Designing a minibinder against putative pterin-4-alpha-carbinolamine dehydratase

The target was putative pterin-4-alpha-carbinolamine dehydratase, with this sequence: MTDKKNLLKKKCVPCEDKNIKPLGRADAQDYLDEIPGWALDQDAKKISKEFKFQDFIGAINFVERVADIAEEEGHHPDIHIHYNKVLLELTTHAIGGLSENDFIMAAKIDAYN

The starting binder had this sequence: MSFAEKVKEILRFLRRVYEELREIMRKRGLKGEPIIEMHISYRPYEGKMSEEMEKKVPEEVKKKYIEKWQREFEELKRRILSSQ

The predicted pose of the binder on its target:
Amino acid sequence: MTDKKNLLKKKCVPCEDKNIKPLGRADAQDYLDEIPGWALDQDAKKISKEFKFQDFIGAINFVERVADIAEEEGHHPDIHIHYNKVLLELTTHAIGGLSENDFIMAAKIDAYN
Amino acid sequence: MSFAEKVKEILRFLRRVYEELREIMRKRGLKGEPIIEMHISYRPYEGKMSEEMEKKVPEEVKKKYIEKWQREFEELKRRILSSQ
Repeated sequence: MTDKKNLLKKKCVPCEDKNIKPLGRADAQDYLDEIPGWALDQDAKKISKEFKFQDFIGAINFVERVADIAEEEGHHPDIHIHYNKVLLELTTHAIGGLSENDFIMAAKIDAYN
Repeated sequence: MSFAEKVKEILRFLRRVYEELREIMRKRGLKGEPIIEMHISYRPYEGKMSEEMEKKVPEEVKKKYIEKWQREFEELKRRILSSQ
């Protein structure tokens, strides 16, 4: 397993390479410790976090920033808007589970928000 | 069209719907904020008025505005998908 520190300094990489395997639960948990507030699903295939704002406009402005981060990294979350709350879900569809990219995205979303 | 551009077009649409709903509520003396829900994923997008707001809005207003916004959202989805 690679160094999990300094997620903010890392860059997401394409997962089209067939040699990339989903992270196991233990490795995913080690990454999760670097991004407080994100939750791992039961199968260790997805992480999620809910963000709450004062109003709908605040939520919209946040999603715009998430979209810019996702464009820069080439890795995109699922985005659920419920008025002033935004649930973000991250997974790597190409491998059917979690990759380092999911945690890089989560860290950048937390830091640049 | 990039991911960010697609998302921002959807957000611009939602902001317009939100503002129109606020004005309708204001004119009718309805208190609170319009509740808008949207799911943006790697699959087609879905948007709707919340169940609470749907109960408060008279049926004729629902027919006039919700059907209009649904048509506009479907057109937006077609435009976004065709830009790939």

Every structure and binding outcome here was predicted by computation, and none was measured.

1. The first step, Ala4→Glu + Ile36→Thr in the binder, scored far below the starting design. Ala4, in the first helix, had rested against target Ala67 and Glu71, while Ile36, in a loop, had touched target Phe56 and paired its backbone with Tyr83. The mutant could not be placed reliably on the target. A glutamate beside the target's acidic Asp68 and Glu71 may have been repelled, and threonine offered Phe56 less hydrophobic surface, but neither mutation could be singled out.

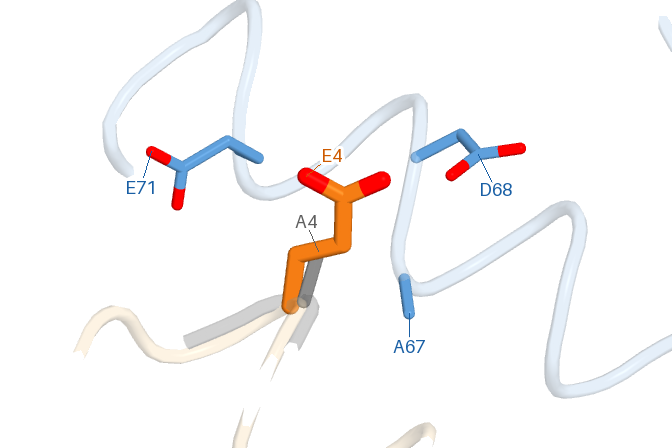
Ala4→Glu, with the old side chain in gray, the new one in orange, and target Ala67, Asp68 and Glu71 in blue. Dashes in these pictures mark polar contacts in a single prediction; a bond that most other predictions lack is treated as absent in the text.

2. Ser2→Tyr + Pro34→Trp ranked about level with the parent sequence, meaning the best design so far. These binder loop residues had only grazed target Glu71 and Tyr83, respectively, and the aromatic replacements made fuller contact. Binder Ile35 also reached target His82, while binder Glu33 left Tyr83. Covering more surface brought no evident benefit, and the mutations were not kept.

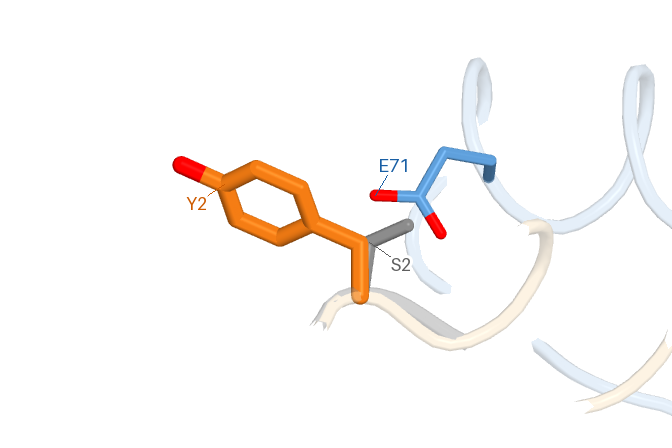
Ser2→Tyr, shown with target Glu71.

3. With Leu14→Gly + Glu33→Val, predicted affinity was essentially unchanged. The binder's helical Leu14 had lain against target Phe56 and Ile60, whereas glycine scarcely reached Phe56. Valine preserved the loop's contact with target Tyr83. New contacts, including binder Met38 with Phe56 and binder Tyr18 with Tyr83, may have made up for the missing leucine. The parent sequence stayed.

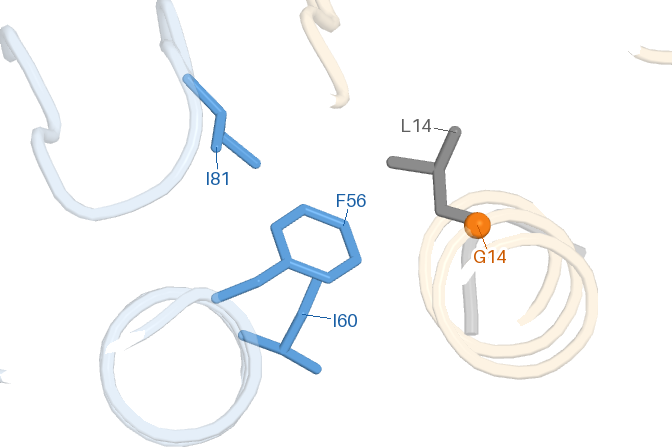
Leu14→Gly, with target Phe56, Ile60 and Ile81.

4. Val57→Leu scored about the same as the parent sequence. Neither side chain in this binder loop made lasting contact with the target, so a neutral result was understandable for so conservative a mutation. It was not retained.

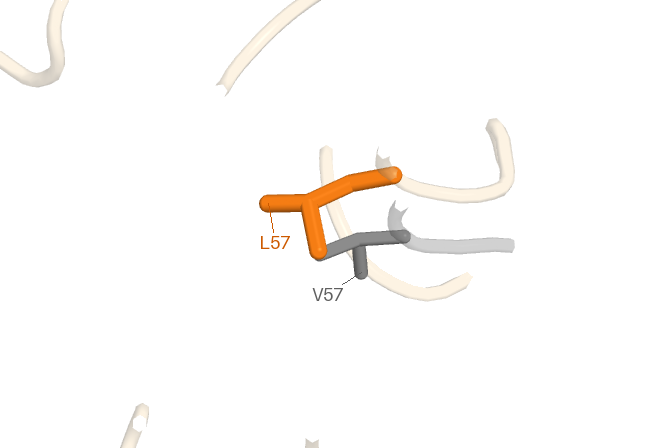
Val57→Leu, with no target residue near enough to draw.

5. Phe3→Tyr + Met38→Gln + Tyr42→Ser ranked better and became the parent sequence. At the start of the binder's helix, Tyr3 kept phenylalanine's contacts with target Ala67, Ala70 and His76 and added packing against Glu71. In the binder's strand, Gln38 lost methionine's packing against target Ile81 but held the backbone hydrogen bond. In the following loop, Tyr42 had leaned on target His93; the smaller serine hydrogen-bonded to it, touched target His76 and made a backbone hydrogen bond to Asp78. Binder His39 also gained a hydrogen bond to Asp78. A small polar residue plausibly suited this polar patch, although the gain belonged to the three mutations together.

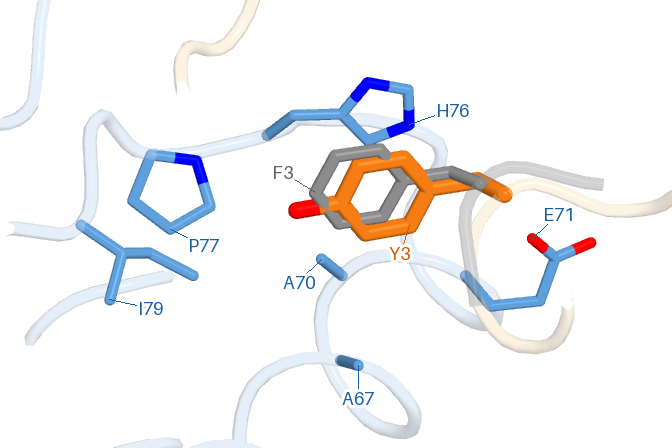
Phe3→Tyr, with target Ala67, Ala70, Glu71, His76, Pro77 and Ile79.

6. Leu14→Phe + Tyr18→Asn scored below the new parent sequence and was dropped. On the binder's helix, Leu14 had lightly touched target Phe56, Ile60 and Ile81, but phenylalanine brushed only Phe56. Asn18 kept tyrosine's contact with target Phe56 and lost Ile57. Trading an aromatic ring for a short amide may have left this hydrophobic patch poorly covered, though the hydrogen bond from binder His39 to target Asp78 also disappeared.

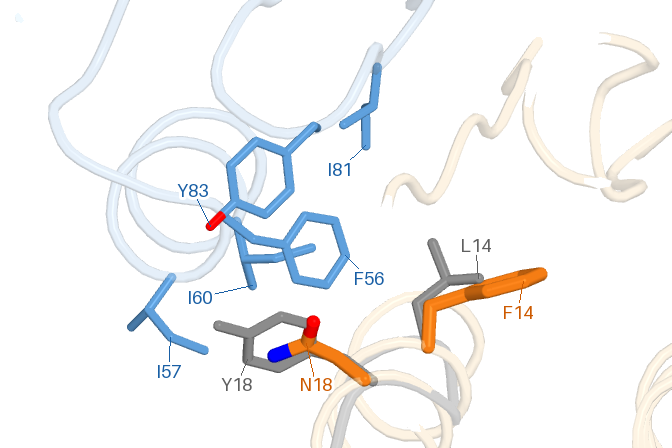
Leu14→Phe + Tyr18→Asn, with target Phe56, Ile57, Ile60, Ile81 and Tyr83.

7. For Ile36→Met + Gln38→Asn, predicted affinity was lower, so the parent sequence stood. Binder residue 36 still touched target Phe56 and paired with the backbone of Tyr83, and residue 38 still paired with target Ile81. The visible loss lay between them, where binder Glu37 came away from target His82. The new side chains may have shifted the strand, but their own contacts did not explain the result.

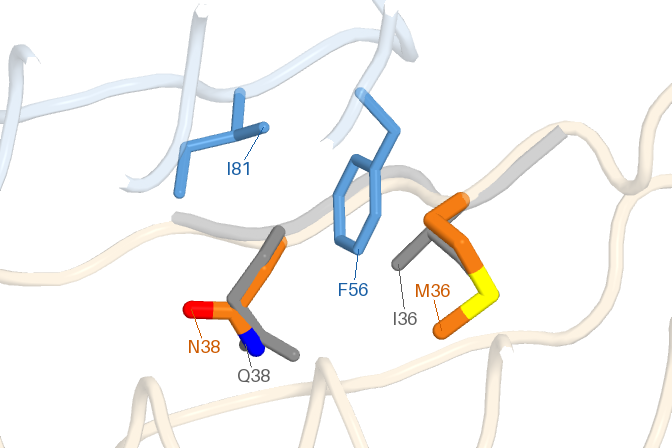
Ile36→Met + Gln38→Asn, with target Phe56 and Ile81.

8. His39→Thr + Ser50→Pro scored above the parent sequence, and both mutations were carried forward. Binder His39 had rested on target His80 and hydrogen-bonded to Asp78; threonine directed both packing and hydrogen bonding to His80. Binder Leu14 and Ile35 settled against target Phe56 and His82, respectively, while binder Tyr18 left target Ile57. Threonine favors strands and carries a hydroxyl, which may have suited this position. Binder residue 50 had no persistent target contact in either form, but proline could have contributed by stiffening its loop.

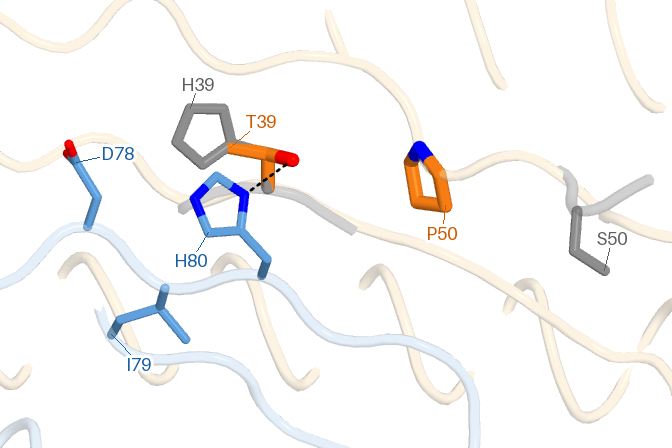
His39→Thr + Ser50→Pro, with target Asp78, Ile79 and His80.

9. Ile40→Val ranked worse and was set aside. This binder strand position kept its backbone hydrogen bond to target Ile79. Elsewhere, binder Tyr3 lost its packing against target Glu71 and binder Ile35 lost target His82, although binder Tyr18 regained target Ile57. Removing a methyl group may have altered how the binder sat, but the local contacts gave no clear cause.

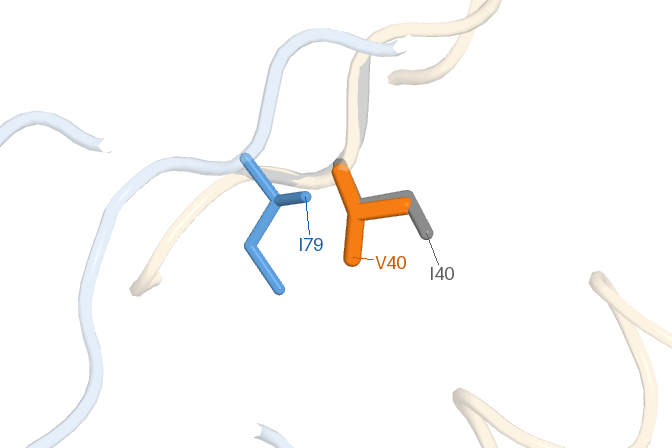
Ile40→Val, shown with target Ile79.

10. Ile36→Ala lowered the predicted affinity and was not kept. The backbone hydrogen bond to target Tyr83 survived, and alanine even contacted target Phe56, which isoleucine had not done in this parent sequence. Binder Ile40 gained packing against target Ile79 and Ile81, but binder Tyr3, Leu14 and Ile35 lost theirs against target Glu71, Phe56 and His82, respectively. Perhaps the smaller residue let the loop move closer at the expense of the fit elsewhere.

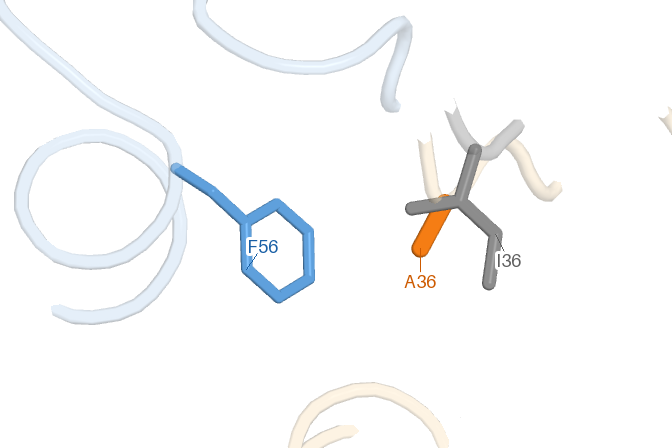
Ile36→Ala, shown with target Phe56.

11. Ile40→Phe scored below the parent sequence, which again stayed in place. The ring added packing against target Ile79 while preserving the backbone bond, yet binder Tyr3 and Ile35 lost the same contacts as with valine. Since both a smaller and a larger hydrophobic residue ranked worse, position 40 appeared to depend on isoleucine's particular size and shape.

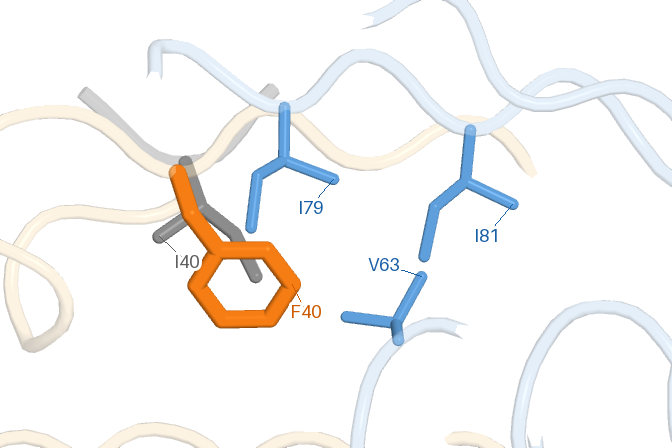
Ile40→Phe, with target Val63, Ile79 and Ile81.

12. Lys8→His + Ile35→Asn ranked worse and was discarded. The binder's helical Lys8 had formed a salt bridge with target Asp68. Histidine instead hydrogen-bonded to Asp68 and to the backbone of target Glu64. In the binder loop, Asn35 kept isoleucine's contact with target Tyr83 but lost His82. A mostly neutral histidine probably complemented the acidic helix less well, though the reduced loop packing could also have mattered.

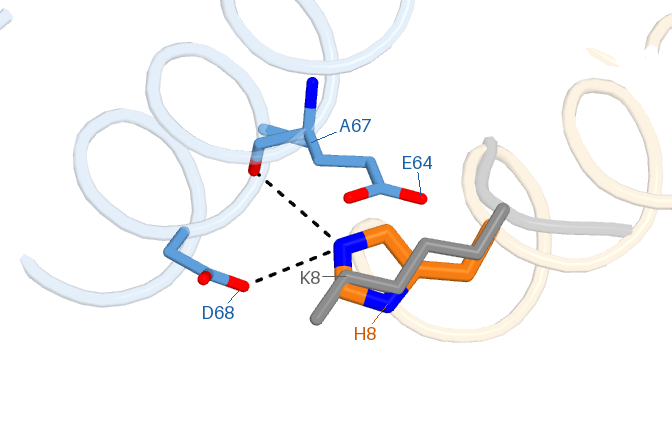
Lys8→His, with target Glu64, Ala67 and Asp68.

13. After Ser2→Asn + Tyr3→Phe, predicted affinity was lower, and neither mutation was retained. Binder Asn2 packed against and hydrogen-bonded to target Glu71, which serine had only skimmed. Binder Phe3, however, exchanged packing against Glu71 for target Pro77, and binder Ala4 lost its backbone hydrogen bond to Glu71. Either the missing hydroxyl or competition from asparagine might have disturbed how that glutamate met the start of the binder's helix.

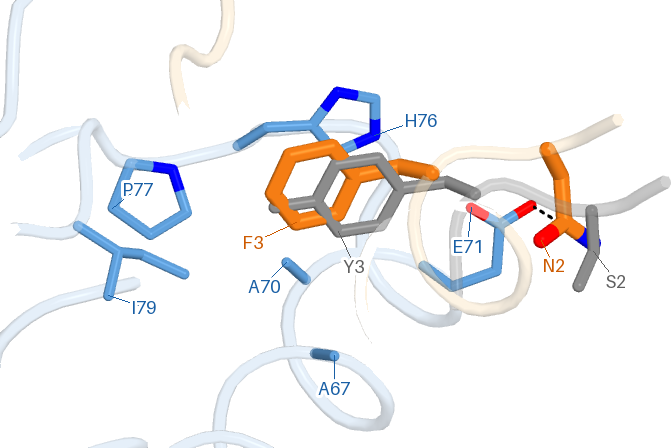
Ser2→Asn + Tyr3→Phe, with target Ala67, Ala70, Glu71, His76, Pro77 and Ile79.

14. Ala4→Glu + Lys8→Leu + Arg15→Leu scored far below the parent sequence and was dropped. Binder Glu4 brought a negative charge close to target Asp68, just as Leu8 removed the salt bridge to it. Binder residue 15 moved from target Ile57 to Ile60, and binder Tyr3 and Leu14 both lost packing. Each mutation made the helix less positive opposite an acidic surface, so electrostatics offered a likely explanation, consistent with the first step.

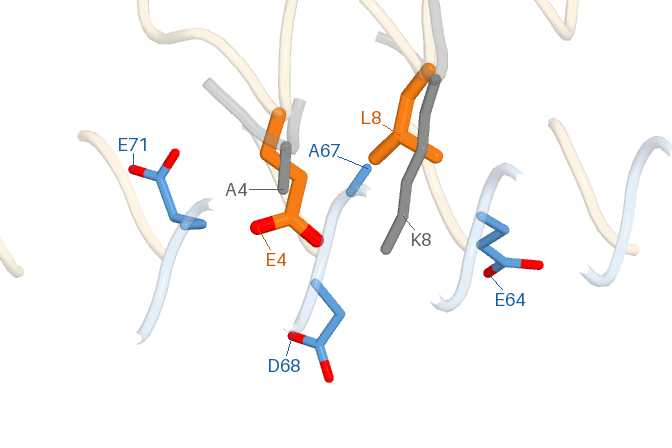
Ala4→Glu + Lys8→Leu, with target Glu64, Ala67, Asp68 and Glu71.

15. Glu33→Leu ranked worse, leaving the parent sequence unchanged. Both side chains lay against target Tyr83, but with leucine, nearby binder Ile35 lost target His82. Valine here had been tolerated alongside Leu14→Gly in an earlier background, so the charge was not clearly essential. Greater hydrophobicity showed no advantage, and the contacts left the reason uncertain.

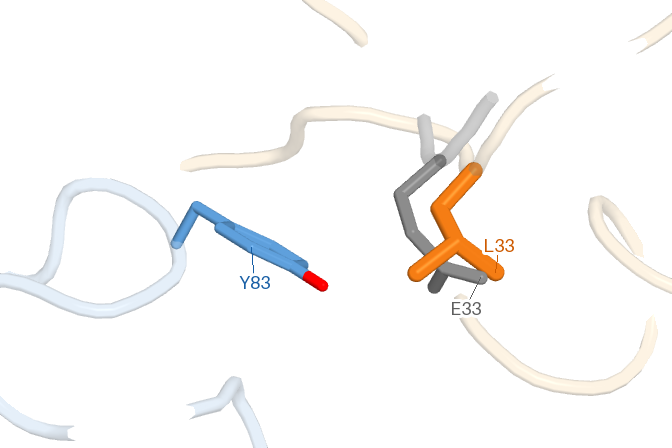
Glu33→Leu, shown with target Tyr83.

16. Tyr3→Phe + Met25→Gln + Gln38→Ile gave a far lower predicted affinity and was rejected. Binder Phe3 lost packing against target Ala67 and Glu71. Binder Ile38 added packing against target Ile81, and binder Arg15 traded target Ile57 for a hydrogen bond to Asn61 and a salt bridge with Glu64, but these gains did not compensate. Binder residue 25 made no stable target contact before or after, so any effect there probably came through the binder's fold. The loss could not be assigned to one mutation.

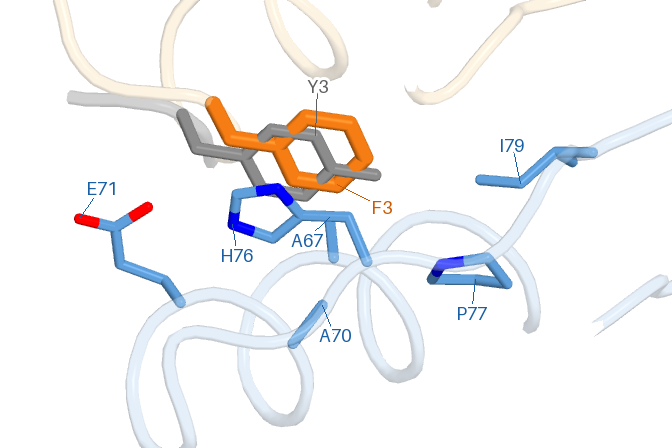
Tyr3→Phe, with target Ala67, Ala70, Glu71, His76, Pro77 and Ile79.

17. Ile80→Leu ranked better than the parent sequence and was kept. This residue, in the binder's second helix, had no sustained target contact in either form, and the only interface change was that binder Tyr3 lost packing against target Glu71. The contacts therefore did not explain the gain. Leucine generally favors helices more than isoleucine does, and it may have supported the binder's own structure.

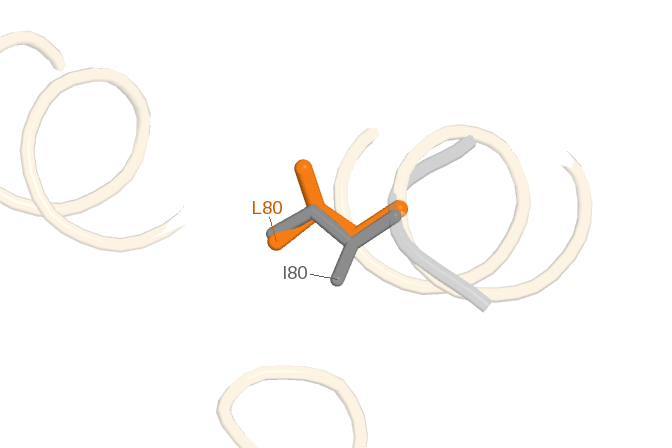
Ile80→Leu, with no target residue near enough to draw.

The best design carried Phe3→Tyr + Met38→Gln + His39→Thr + Tyr42→Ser + Ser50→Pro + Ile80→Leu. It ranked far better than the starting design, and its interface was predicted with confidence. Its sequence was: MSYAEKVKEILRFLRRVYEELREIMRKRGLKGEPIIEQTISSRPYEGKMPEEMEKKVPEEVKKKYIEKWQREFEELKRRLLSSQ

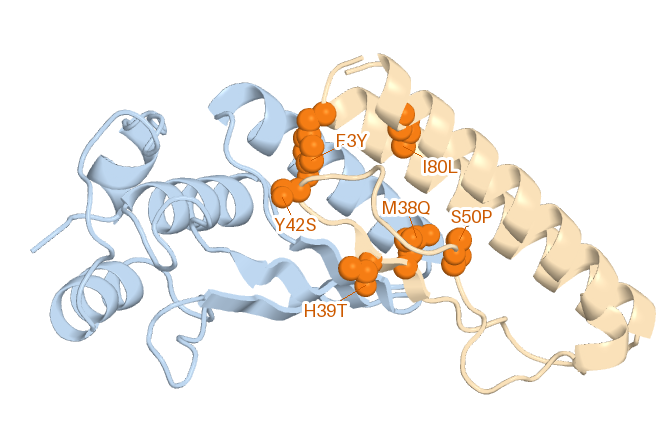
The final complex, with the target in pale blue, the binder in pale orange, and side chains that differ from the start as orange spheres.

So what did this target want from a binder? The predictions favored a helix laid against the target's helix, together with a strand paired to its strand. On the binder's helix, aromatic Tyr3 met target Ala67, Ala70 and His76, compact Ala4 and Val7 fitted against Ala67, and the backbone at positions 3 and 4 bonded to target Glu71. Positively charged binder Lys8 complemented target Asp68. Further along, binder Leu11, Leu14, Arg15 and Tyr18 covered the hydrophobic patch around target Phe56, Ile60 and Val63, although position 14 tolerated glycine in one combination.

Along the strand and its flanking loops, binder Ile36, Gln38 and Ile40 made backbone hydrogen bonds to target Tyr83, Ile81 and Ile79, respectively. Single mutations supported isoleucine at 36 and 40, glutamate over leucine at 33, and leucine at 80, away from the interface. Binder Ile35 and Glu37 lay against target His82. The predictions also favored small hydroxyl-bearing residues at binder positions 39 and 42, beside target His80 and His76, though these, like Tyr3, Gln38 and Pro50, were supported only in combinations.

The predictions disfavored combinations that put glutamate at binder position 4, removed the positive charge at 8, or placed asparagine at 18, 35 or 38. They also disfavored shrinking residue 36 or resizing residue 40, even when the replacement made a new contact with the target.